The target is an Arm DNA-binding domain-containing protein from Alteromonadales, possibly one domain of it.

Target sequence: MSLSDNKLRNIKAPYTGKRELADRDGLTARITANAIITFNYRFRWQGKQQRIKIGRYPDIKLADARIKTGEYRQALLDGFDPLLN

Starting binder, a 69-residue minibinder and the first baseline: MSSEELLREFREIVRRYLRKNRGKSKEEVRRELNKIMEEFFEKNPGKVSSVELFIIAYREYKAWKRARQ

Folding the sequences together gives this model.
């Protein structure tokens, strides 16, 4: 159900598994065939699914991605609009 | 002007607004910061992302809230 450092370290090219793995609180990891792992924050805003790119693993580690997710989540709860449309 | 220079300019606009508005409610400040972000984004199309502005404004807002205590 959630990500782990071991799961992420074991992702190798060529990658044929699930292209998107969920963590919690809207954090996801998107994985390419070349094993490029990008963290995103997924949320709904005004009836639409939205994504904010957090960064690429391992430049951004799982723990840091979770901290960023919490920051985005708290900003939305405080009424800040990330899309400006 | 570079993206980094624009983001620095935006942060200063936000900081200046917040310094002048220590007495306003959290709701008023949030509304005005959303407007400031929208205006800056519209004046600089394709040069900054709304997410970059959003995070700068929210971090400054949090600092402003803490400084009021």
């Amino acid at each position: 159900m959630s990500l782990s450092d071991n799961k992420l370290r074991n992702i190798k090219a060529p990658y044929t598994g699930k292209r998107e793995l969920a963590d919690r609180d809207g954090l996801t990891a998107r994985i390419t065939a070349n094993a490029i792992i990008t963290f995103n924050y997924r949320f709904r805003w005004q009836g639409k699914q939205q994504r904010i790119k957090i960064g690429r693993y391992p430049d951004i580690k799982l723990a840091d991605a979770r901290i960023k997710t919490g920051e985005y989540r708290q900003a939305l709860l405080d009424g800040f609009d990330p899309l400006l449309n | 002007m570079s993206s980094e220079e624009l983001l620095r300019e935006f942060r200063e606009i936000v900081r200046r607004y917040l310094r002048k508005n220590r007495g306003k409610s959290k709701e008023e400040v949030r509304r005005e910061l959303n407007k400031i972000m929208e205006e800056f984004f519209e004046k600089n199309p394709g040069k900054v992302s709304s997410v970059e502005l959003f995070i700068i404004a929210y971090r400054e807002y949090k600092a402003w809230k803490r400084a009021r205590q």

No laboratory binding data stand behind this text; structures and outcomes alike are computed.

The first mutant carries two substitutions in the binder's helix 3, p.Phe54Trp and p.Tyr61Trp. In the baseline, Phe54 packs against the target's Tyr72, Ala75, Phe80, Asp81 and Pro82, while Tyr61 rests on the target's Phe80. What might two larger aromatic rings do here?

Result: the pair is expected to enhance affinity by a large margin, and this mutant becomes the baseline. Trp54 keeps every old contact, adds the target's Ile52 and Leu76, and hydrogen-bonds through its side chain to the backbone of Phe80. Trp61 adds Asp78. The broader aromatic surface probably helps, though the two changes are not separated.

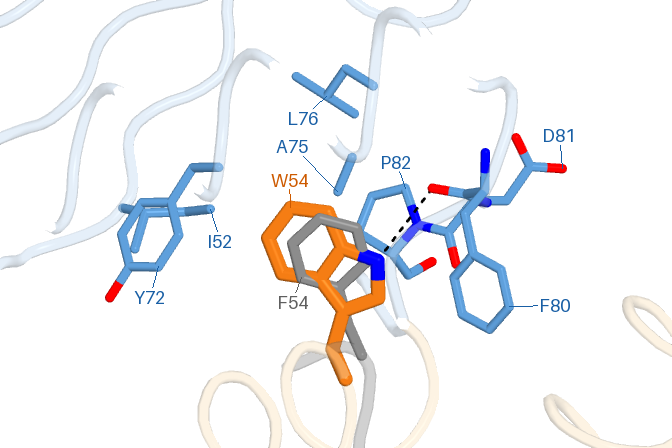
Close-up of p.Phe54Trp, with the old side chain gray, the new one orange, and the target's Ile52, Tyr72, Ala75, Leu76, Phe80, Asp81 and Pro82 blue. Each close-up shows one of several predicted models, with close polar atoms joined by dashes; the description keeps to bonds found in a majority of the models.

Next come p.Met37Leu in helix 2 and p.Val51Ile in helix 3. Met37 sits on the target's Leu83; Val51 touches the target's Ile52 and Tyr72. Both substitutions swap one hydrophobic side chain for another. Is that enough to matter?

Result: the mutant scores level with the baseline, which stays in place. Leu37 still meets Leu83, while Ile51 keeps Ile52 but loses Tyr72. The likely reason for so little change is that both positions remain hydrophobic.

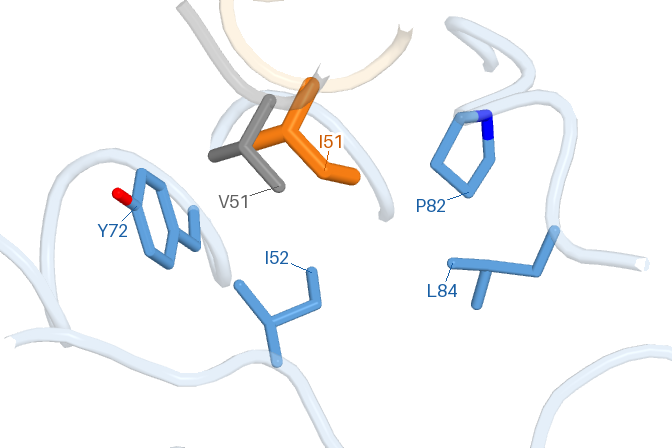
Close-up of p.Val51Ile beside the target's Ile52, Tyr72, Pro82 and Leu84.

Now charge comes into play: p.Glu38Gln in helix 2 and p.Arg59Glu in helix 3. Glu38 packs against the target's Leu83. Arg59 lies on the target's Glu71 and forms a salt bridge with it. What happens when one binder residue loses its charge and the other reverses it?

Result: this mutant scores far below the baseline, which is kept. Gln38 still touches Leu83, but Glu59 has no lasting contact with the target, and the binder's Ile55 also lets go of Glu71. Repulsion between two negative side chains is a plausible cause, although the paired design cannot prove it.

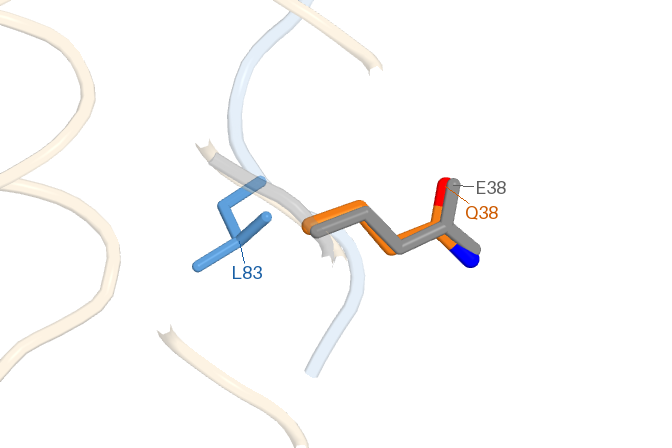
Close-up of p.Glu38Gln near the target's Leu83, with the old binder laid onto the new pose.

A single substitution follows in helix 3, p.Tyr58Leu. Tyr58 packs against the target's Gln74, Ala75, Asp78 and Phe80, and hydrogen-bonds to Asp78. Can a purely hydrophobic side chain stand in for it?

Result: p.Tyr58Leu is expected to reduce affinity strongly, so the baseline does not move. The model gives no reliable placement for the mutant, and its new contacts cannot be read. Leucine cannot hydrogen-bond through its side chain, so losing the link to Asp78 is a likely part of the cost.

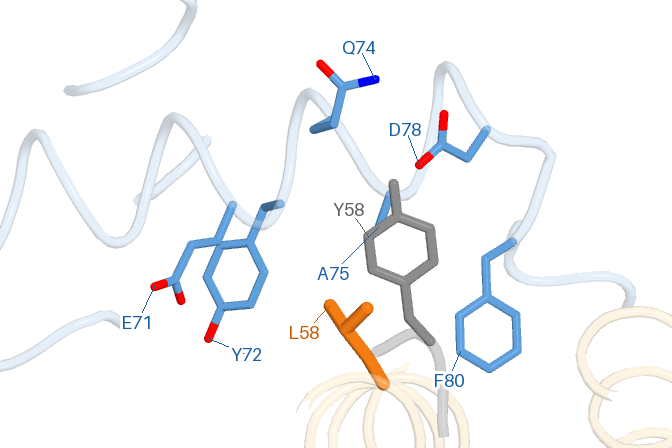
Close-up of p.Tyr58Leu with the target's Glu71, Tyr72, Gln74, Ala75, Asp78 and Phe80.

In helix 2, p.Leu33Ala and p.Phe41Lys are made together. Leu33 packs against the target's Phe80, and Phe41 against the target's Leu83. One substitution trims a hydrophobic side chain; the other brings in a charge. How much do these contacts count?

Result: the mutant scores below the baseline, which carries on unchanged. Neither new residue holds a steady contact with the target, and the binder's Glu38 and Ala57 lose theirs to Leu83 and Phe80. Less hydrophobic surface probably explains the drop, but the share of each substitution is unknown.

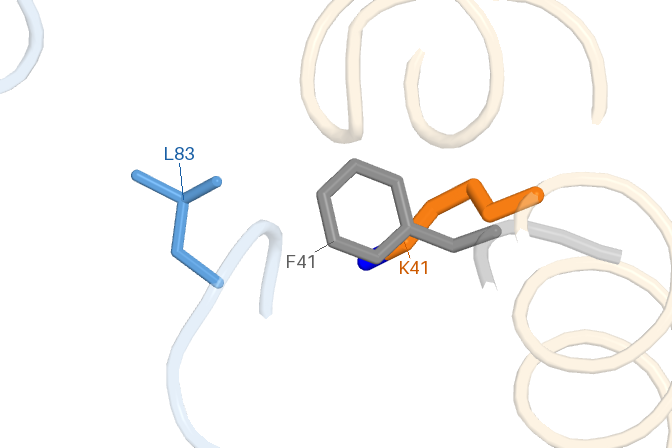
Close-up of p.Phe41Lys near the target's Leu83.

The next mutant has only p.Arg30Gln, also in helix 2. Arg30 packs against the target's Gly79 and Phe80, and its side chain hydrogen-bonds to the backbone of Gly79. Glutamine can still hydrogen-bond, but it is shorter and neutral. Will it do?

Result: affinity is expected to fall a long way, and the baseline stands. Gln30 keeps the hydrogen bond to the Gly79 backbone and the packing on Phe80, yet no longer packs on Gly79; the binder's Met37 also loses Leu83. The missing length or positive charge may matter, though the modest contact changes do not fully explain so large a fall.

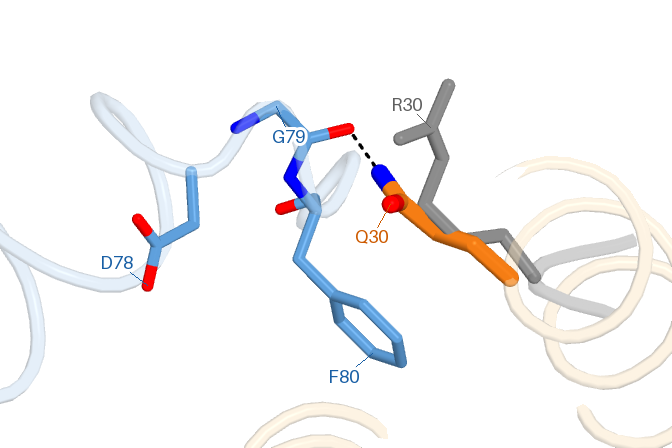
Close-up of p.Arg30Gln with the target's Asp78, Gly79 and Phe80.

Here p.Phe41Pro in helix 2 joins p.Arg59Glu in helix 3. Phe41 covers the target's Leu83, and Arg59 forms its salt bridge with the target's Glu71. What should a proline and a reversed charge do together?

Result: the mutant ranks far below the baseline in the predictions, and is not carried forward. Its pose is too uncertain for contacts to be read. Proline commonly disrupts helices and glutamate would repel Glu71, so either substitution could be responsible.

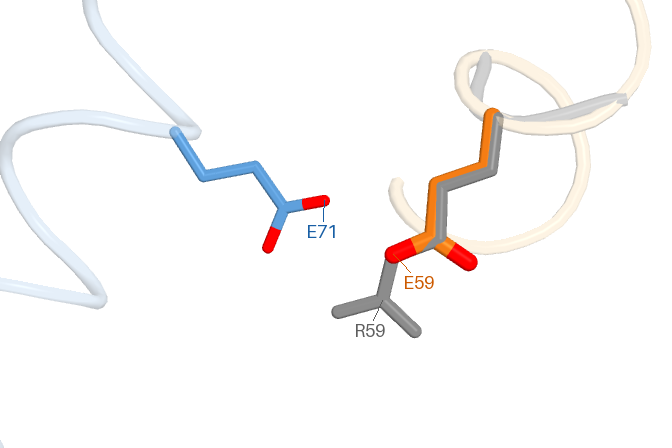
Close-up of p.Arg59Glu near the target's Glu71, with the variant laid onto the earlier design's pose.

Arg30 returns, this time as p.Arg30Glu, together with p.Ala57Val in helix 3. Arg30 meets the target's Gly79 and Phe80 as before, including the side-chain hydrogen bond to the Gly79 backbone. Ala57 packs against Phe80. Does a negative charge suit this spot, and is there room for a larger residue at 57?

Result: a large loss of affinity is expected, leaving the baseline as it was. No trustworthy pose emerges, so the new contacts are unknown. The reversed charge at 30 may be the problem, but the added bulk at 57 cannot be ruled out.

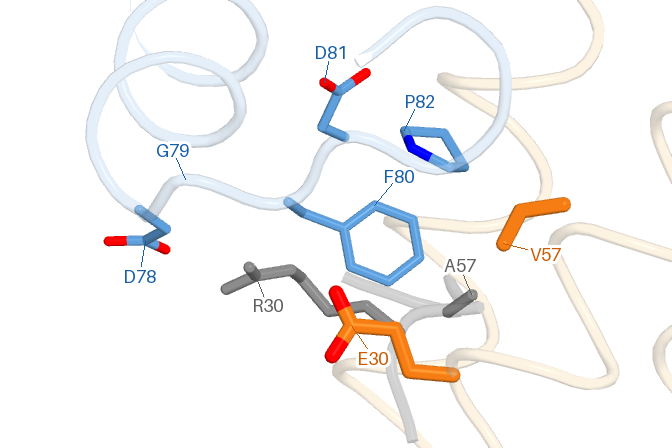
Close-up of p.Arg30Glu and p.Ala57Val with the target's Asp78, Gly79, Phe80, Asp81 and Pro82.

Two helix 2 substitutions come next, p.Leu33Met and p.Met37Arg. Leu33 lies on the target's Phe80 and Met37 on the target's Leu83. The first stays hydrophobic; the second puts a long, charged side chain where methionine was. Which way does this go?

Result: neither way, as the mutant scores about even with the baseline, which remains. Met33 still packs on Phe80. Arg37 hydrogen-bonds through its side chain to the backbones of Asp81, Pro82 and Leu83 and packs on Leu84. These polar gains may be offset by the loss of methionine's hydrophobic contact with Leu83.

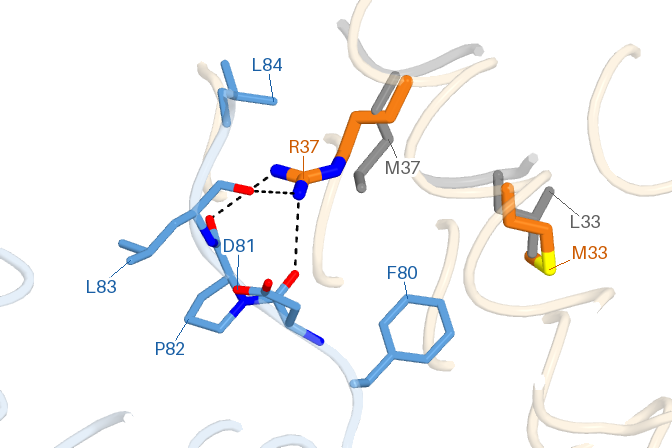
Close-up of p.Met37Arg and p.Leu33Met with the target's Phe80, Asp81, Pro82, Leu83 and Leu84.

Trp54 is now tested alone with p.Trp54Tyr. In the baseline it touches the target's Ile52, Tyr72, Ala75, Leu76, Phe80, Asp81 and Pro82, and its side chain hydrogen-bonds to the Phe80 backbone. Tyrosine is aromatic and polar too, but smaller. Is it close enough?

Result: p.Trp54Tyr scores far below the baseline, so Trp54 stays. The mutant's pose is not dependable, and its contacts cannot be compared. Tyrosine's smaller aromatic surface is a reasonable suspect.

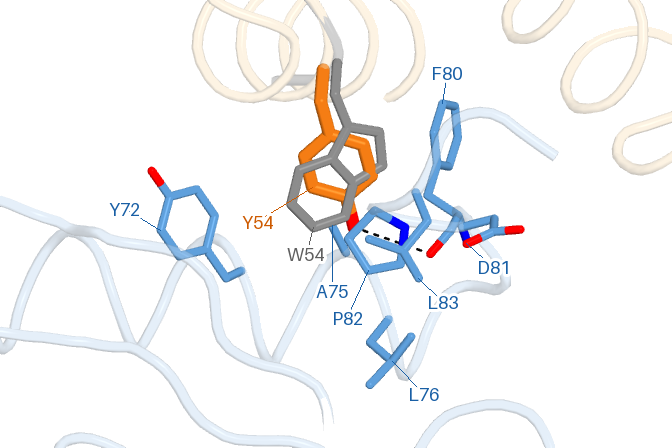
Close-up of p.Trp54Tyr with the target's Tyr72, Ala75, Leu76, Phe80, Asp81, Pro82 and Leu83.

The following mutant pairs p.Phe41Arg in helix 2 with p.Arg59Ile in helix 3. Phe41 packs on the target's Leu83; Arg59 packs on and forms a salt bridge with the target's Glu71. One position gains a positive charge while the other gives one up. Do they balance?

Result: they do not appear to, since affinity is expected to drop sharply and the baseline holds. Neither Arg41 nor Ile59 makes a steady contact with the target, and the binder's Ile55 loses Glu71. An uncharged isoleucine cannot form the salt bridge, which may account for part of the loss.

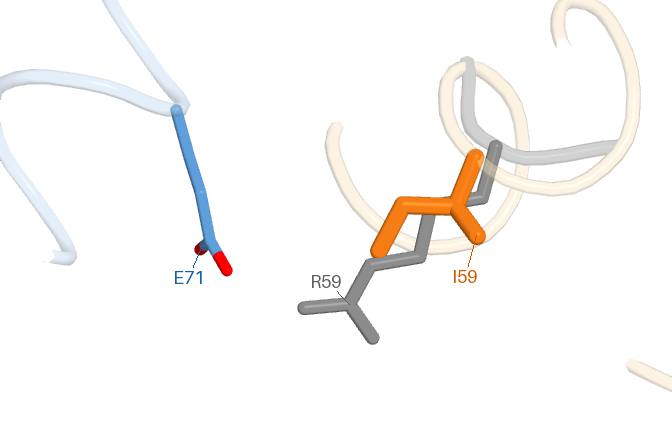
Close-up of p.Arg59Ile near the target's Glu71.

Tyrosine now enters helix 2 twice, as p.Arg30Tyr and p.Phe41Tyr. Arg30 packs on the target's Gly79 and Phe80 and hydrogen-bonds to the Gly79 backbone, while Phe41 sits on Leu83. Can aromatic residues with a hydroxyl group serve in both places?

Result: the mutant scores below the baseline and is set aside. Tyr30 packs on Phe80 and its side chain hydrogen-bonds to the Asp81 backbone instead; Tyr41 trades Leu83 for a marginal touch on Asn85. The lost hydrophobic contact at Leu83 may contribute, as may the missing charge at 30.

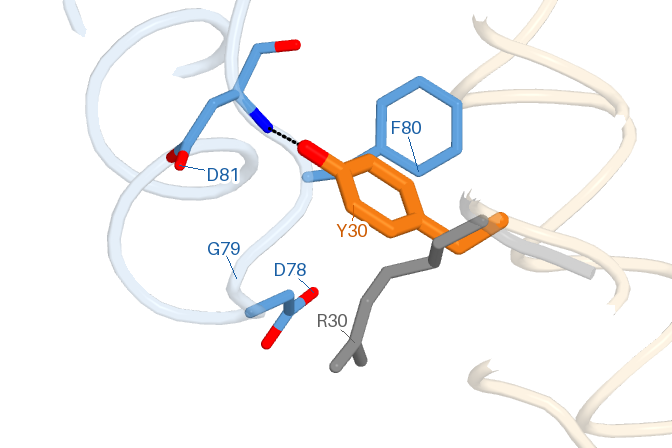
Close-up of p.Arg30Tyr with the target's Asp78, Gly79, Phe80 and Asp81.

Consider p.Met37Ile in helix 2 with p.Tyr58Val in helix 3. Met37 packs against the target's Leu83. Tyr58 packs against Gln74, Ala75, Asp78 and Phe80, with a hydrogen bond to Asp78. Both newcomers are hydrophobic and branched. What is the likely price?

Result: a steep one, with affinity expected to fall far below the baseline, which is retained. The model cannot place this mutant with confidence. Valine has no side-chain group to hydrogen-bond with Asp78, a probable handicap, though p.Met37Ile may add to it.

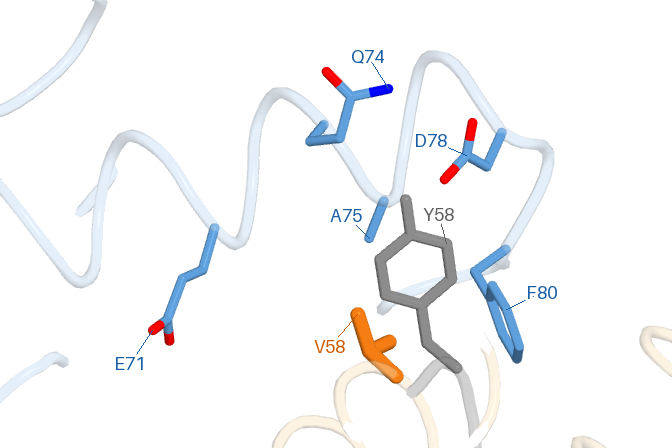
Close-up of p.Tyr58Val with the target's Glu71, Gln74, Ala75, Asp78 and Phe80.

Next are p.Phe41Tyr in helix 2 and p.Trp54Arg in helix 3. Phe41 touches the target's Leu83, and Trp54 has its wide set of contacts from Ile52 to Pro82 plus the hydrogen bond to the Phe80 backbone. Could a long, charged arginine cover the same ground?

Result: only partly, it seems, for the mutant scores below the baseline and is not kept. Tyr41 still meets Leu83. Arg54 loses Ile52 and Leu76, and its side chain hydrogen-bonds to the Asp81 backbone. New binder contacts with the target's Lys68, including a salt bridge from Glu52, do not make up the difference. Replacing an aromatic ring with a charge is the likelier cause.

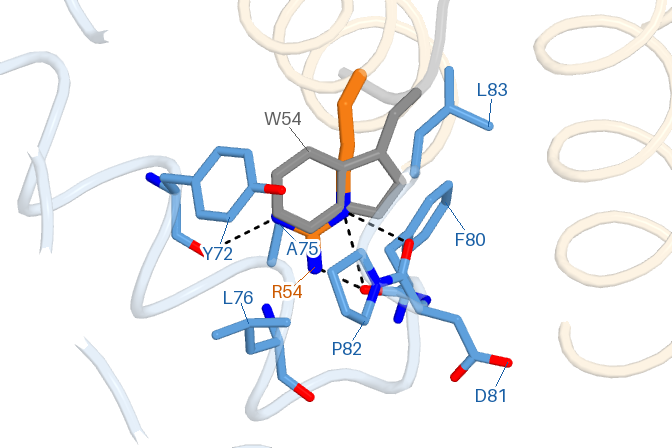
Close-up of p.Trp54Arg with the target's Tyr72, Ala75, Leu76, Phe80, Asp81, Pro82 and Leu83.

This time p.Met37Ile stands alone. Met37 rests on the target's Leu83, and isoleucine is hydrophobic as well. Does the shape of the side chain make a difference?

Result: p.Met37Ile is expected to reduce affinity, and the baseline keeps Met37. Ile37 still packs on Leu83, so the contacts do not explain the loss; isoleucine's stiffer, branched shape is one possibility.

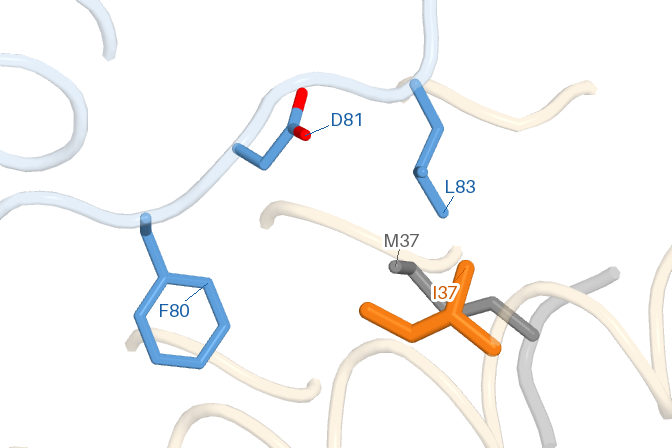
Close-up of p.Met37Ile with the target's Phe80, Asp81 and Leu83.

In helix 3, p.Ile55Met makes the opposite kind of swap, from a branched side chain to a flexible, unbranched one. Ile55 packs against the target's Glu71 and Tyr72. Will methionine fit there?

Result: the mutant scores above the baseline and replaces it. Met55 touches the same two residues, Glu71 and Tyr72, so the contact list does not show where the gain arises. Methionine's greater flexibility may allow a better fit.

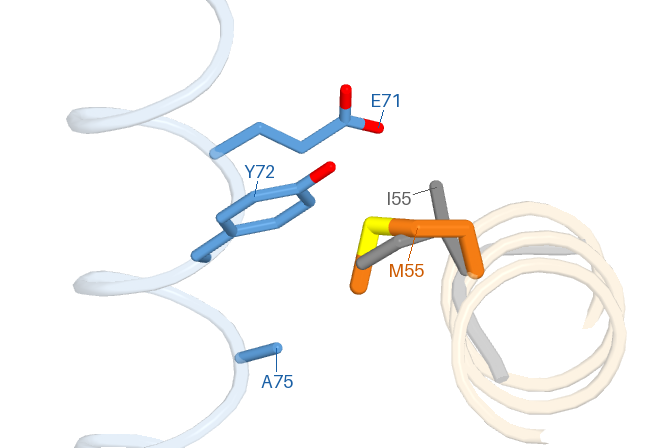
Close-up of p.Ile55Met with the target's Glu71, Tyr72 and Ala75.

Two larger side chains arrive together: p.Leu33Phe in helix 2 and p.Ala57Arg in helix 3. Both original residues pack against the target's Phe80. Is there space for more bulk around that ring?

Result: the predictions put this mutant far below the baseline, which is unchanged. Its pose is too unsure to show what the new side chains touch. Crowding near Phe80 is a plausible reason, but which substitution matters more is not known.

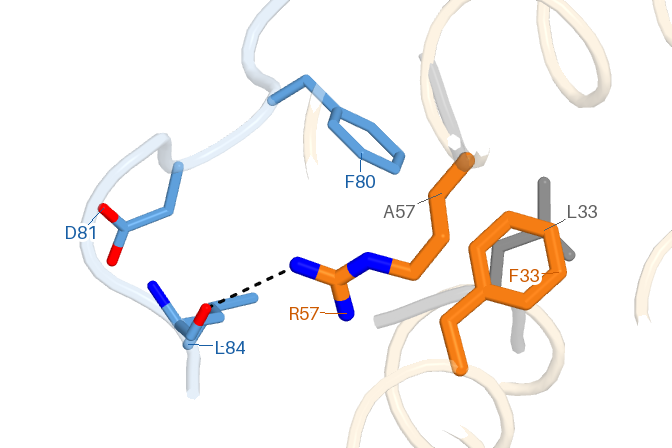
Close-up of p.Ala57Arg and p.Leu33Phe with the target's Phe80, Asp81 and Leu84.

The same region is tried with p.Leu33Val in helix 2 and p.Tyr58His in helix 3. Leu33 packs on the target's Phe80. Tyr58 packs on Gln74, Ala75, Asp78 and Phe80 and hydrogen-bonds to Asp78. One side chain gets smaller; the other stays aromatic and polar. What follows?

Result: together they are expected to enhance affinity, and this mutant becomes the baseline. Val33 still packs on Phe80, His58 keeps all of tyrosine's contacts, including the hydrogen bond to Asp78, and the binder's Asn34 now packs on Phe80. Histidine's ability to hydrogen-bond probably lets it replace tyrosine, but the gain belongs to the pair.

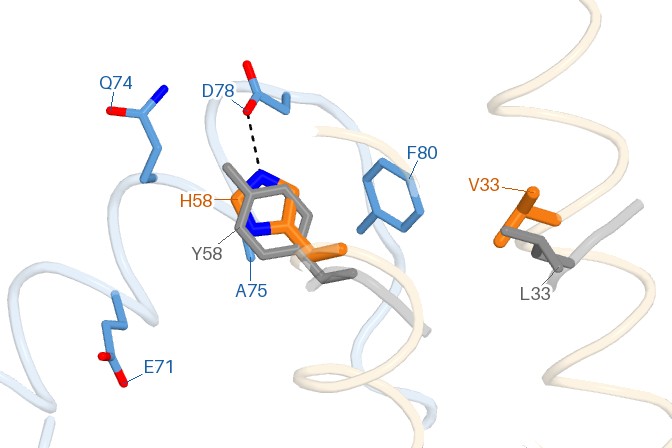
Close-up of p.Tyr58His and p.Leu33Val with the target's Glu71, Gln74, Ala75, Asp78 and Phe80.

Finally, p.Asn34Phe in helix 2 is combined with p.Ser50Pro in helix 3. Asn34 hydrogen-bonds through its side chain to the backbones of the target's Gly79 and Asp81 and packs on Phe80. Ser50 does likewise with the Pro82 backbone and packs on Leu83. Can hydrophobic residues take over these polar roles?

Result: the mutant scores far below the baseline. Phe34 packs on Phe80 and Asp81, but Pro50 has no steady contact, and the binder's Met37, Glu38 and Phe41 all lose Leu83. Neither new side chain can hydrogen-bond to the target's backbone, a likely reason for the fall.

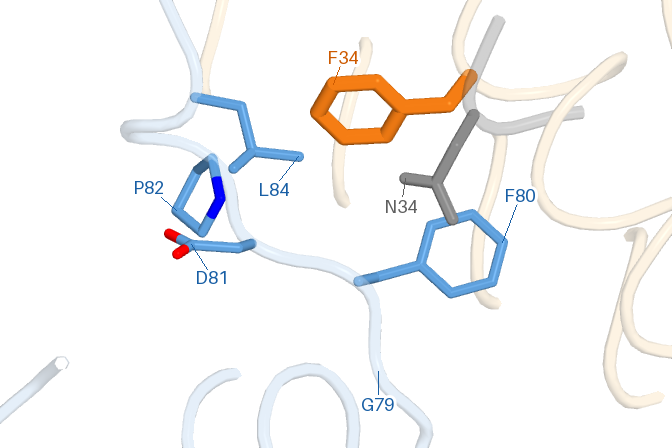
Close-up of p.Asn34Phe with the target's Gly79, Phe80, Asp81, Pro82 and Leu84.

The best design overall is therefore the mutant that adds p.Leu33Val and p.Tyr58His to p.Phe54Trp, p.Tyr61Trp and p.Ile55Met. It is predicted to rank far above the starting binder.

Final sequence: MSSEELLREFREIVRRYLRKNRGKSKEEVRREVNKIMEEFFEKNPGKVSSVELWMIAHREWKAWKRARQ

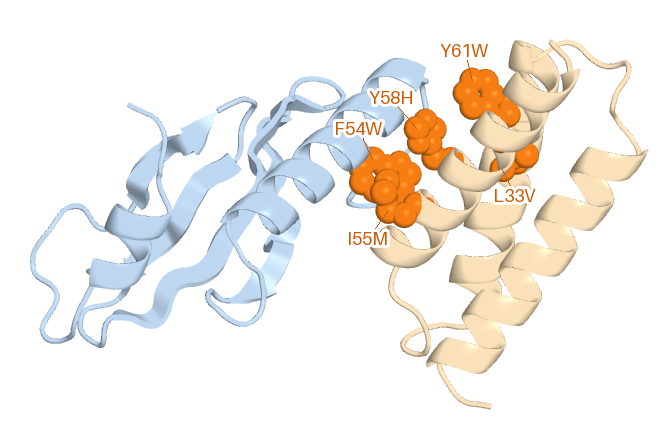
The whole final complex, with the target pale blue, the binder pale orange, and the side chains that differ from the start shown as orange spheres.

What does this target want from a binder? The predictions favor a large aromatic residue at 54, where tryptophan covers the target from Ile52 to Pro82 and both tyrosine and arginine, the latter in a pair, score lower. Tryptophan at 61 came in with Trp54 and was never tested alone. Position 58 favors an aromatic side chain that can hydrogen-bond to the target's Asp78: tyrosine and histidine both serve, while leucine, and valine in a pair, do not.

In helix 2, the predictions favor arginine at 30, against the target's Gly79 and Phe80. Position 33 suits a modest hydrophobic residue facing Phe80, and 37 a flexible one near Leu83, with isoleucine best avoided. Phenylalanine at 41 also looks worth keeping, though every replacement there came with another substitution. At 55, methionine is favored over isoleucine.

More tentatively, since the evidence comes only from pairs, keep Asn34 and Ser50 for their hydrogen bonds to the target's backbone, keep Ala57 small, and avoid losing the positive charge at 59 opposite the target's Glu71.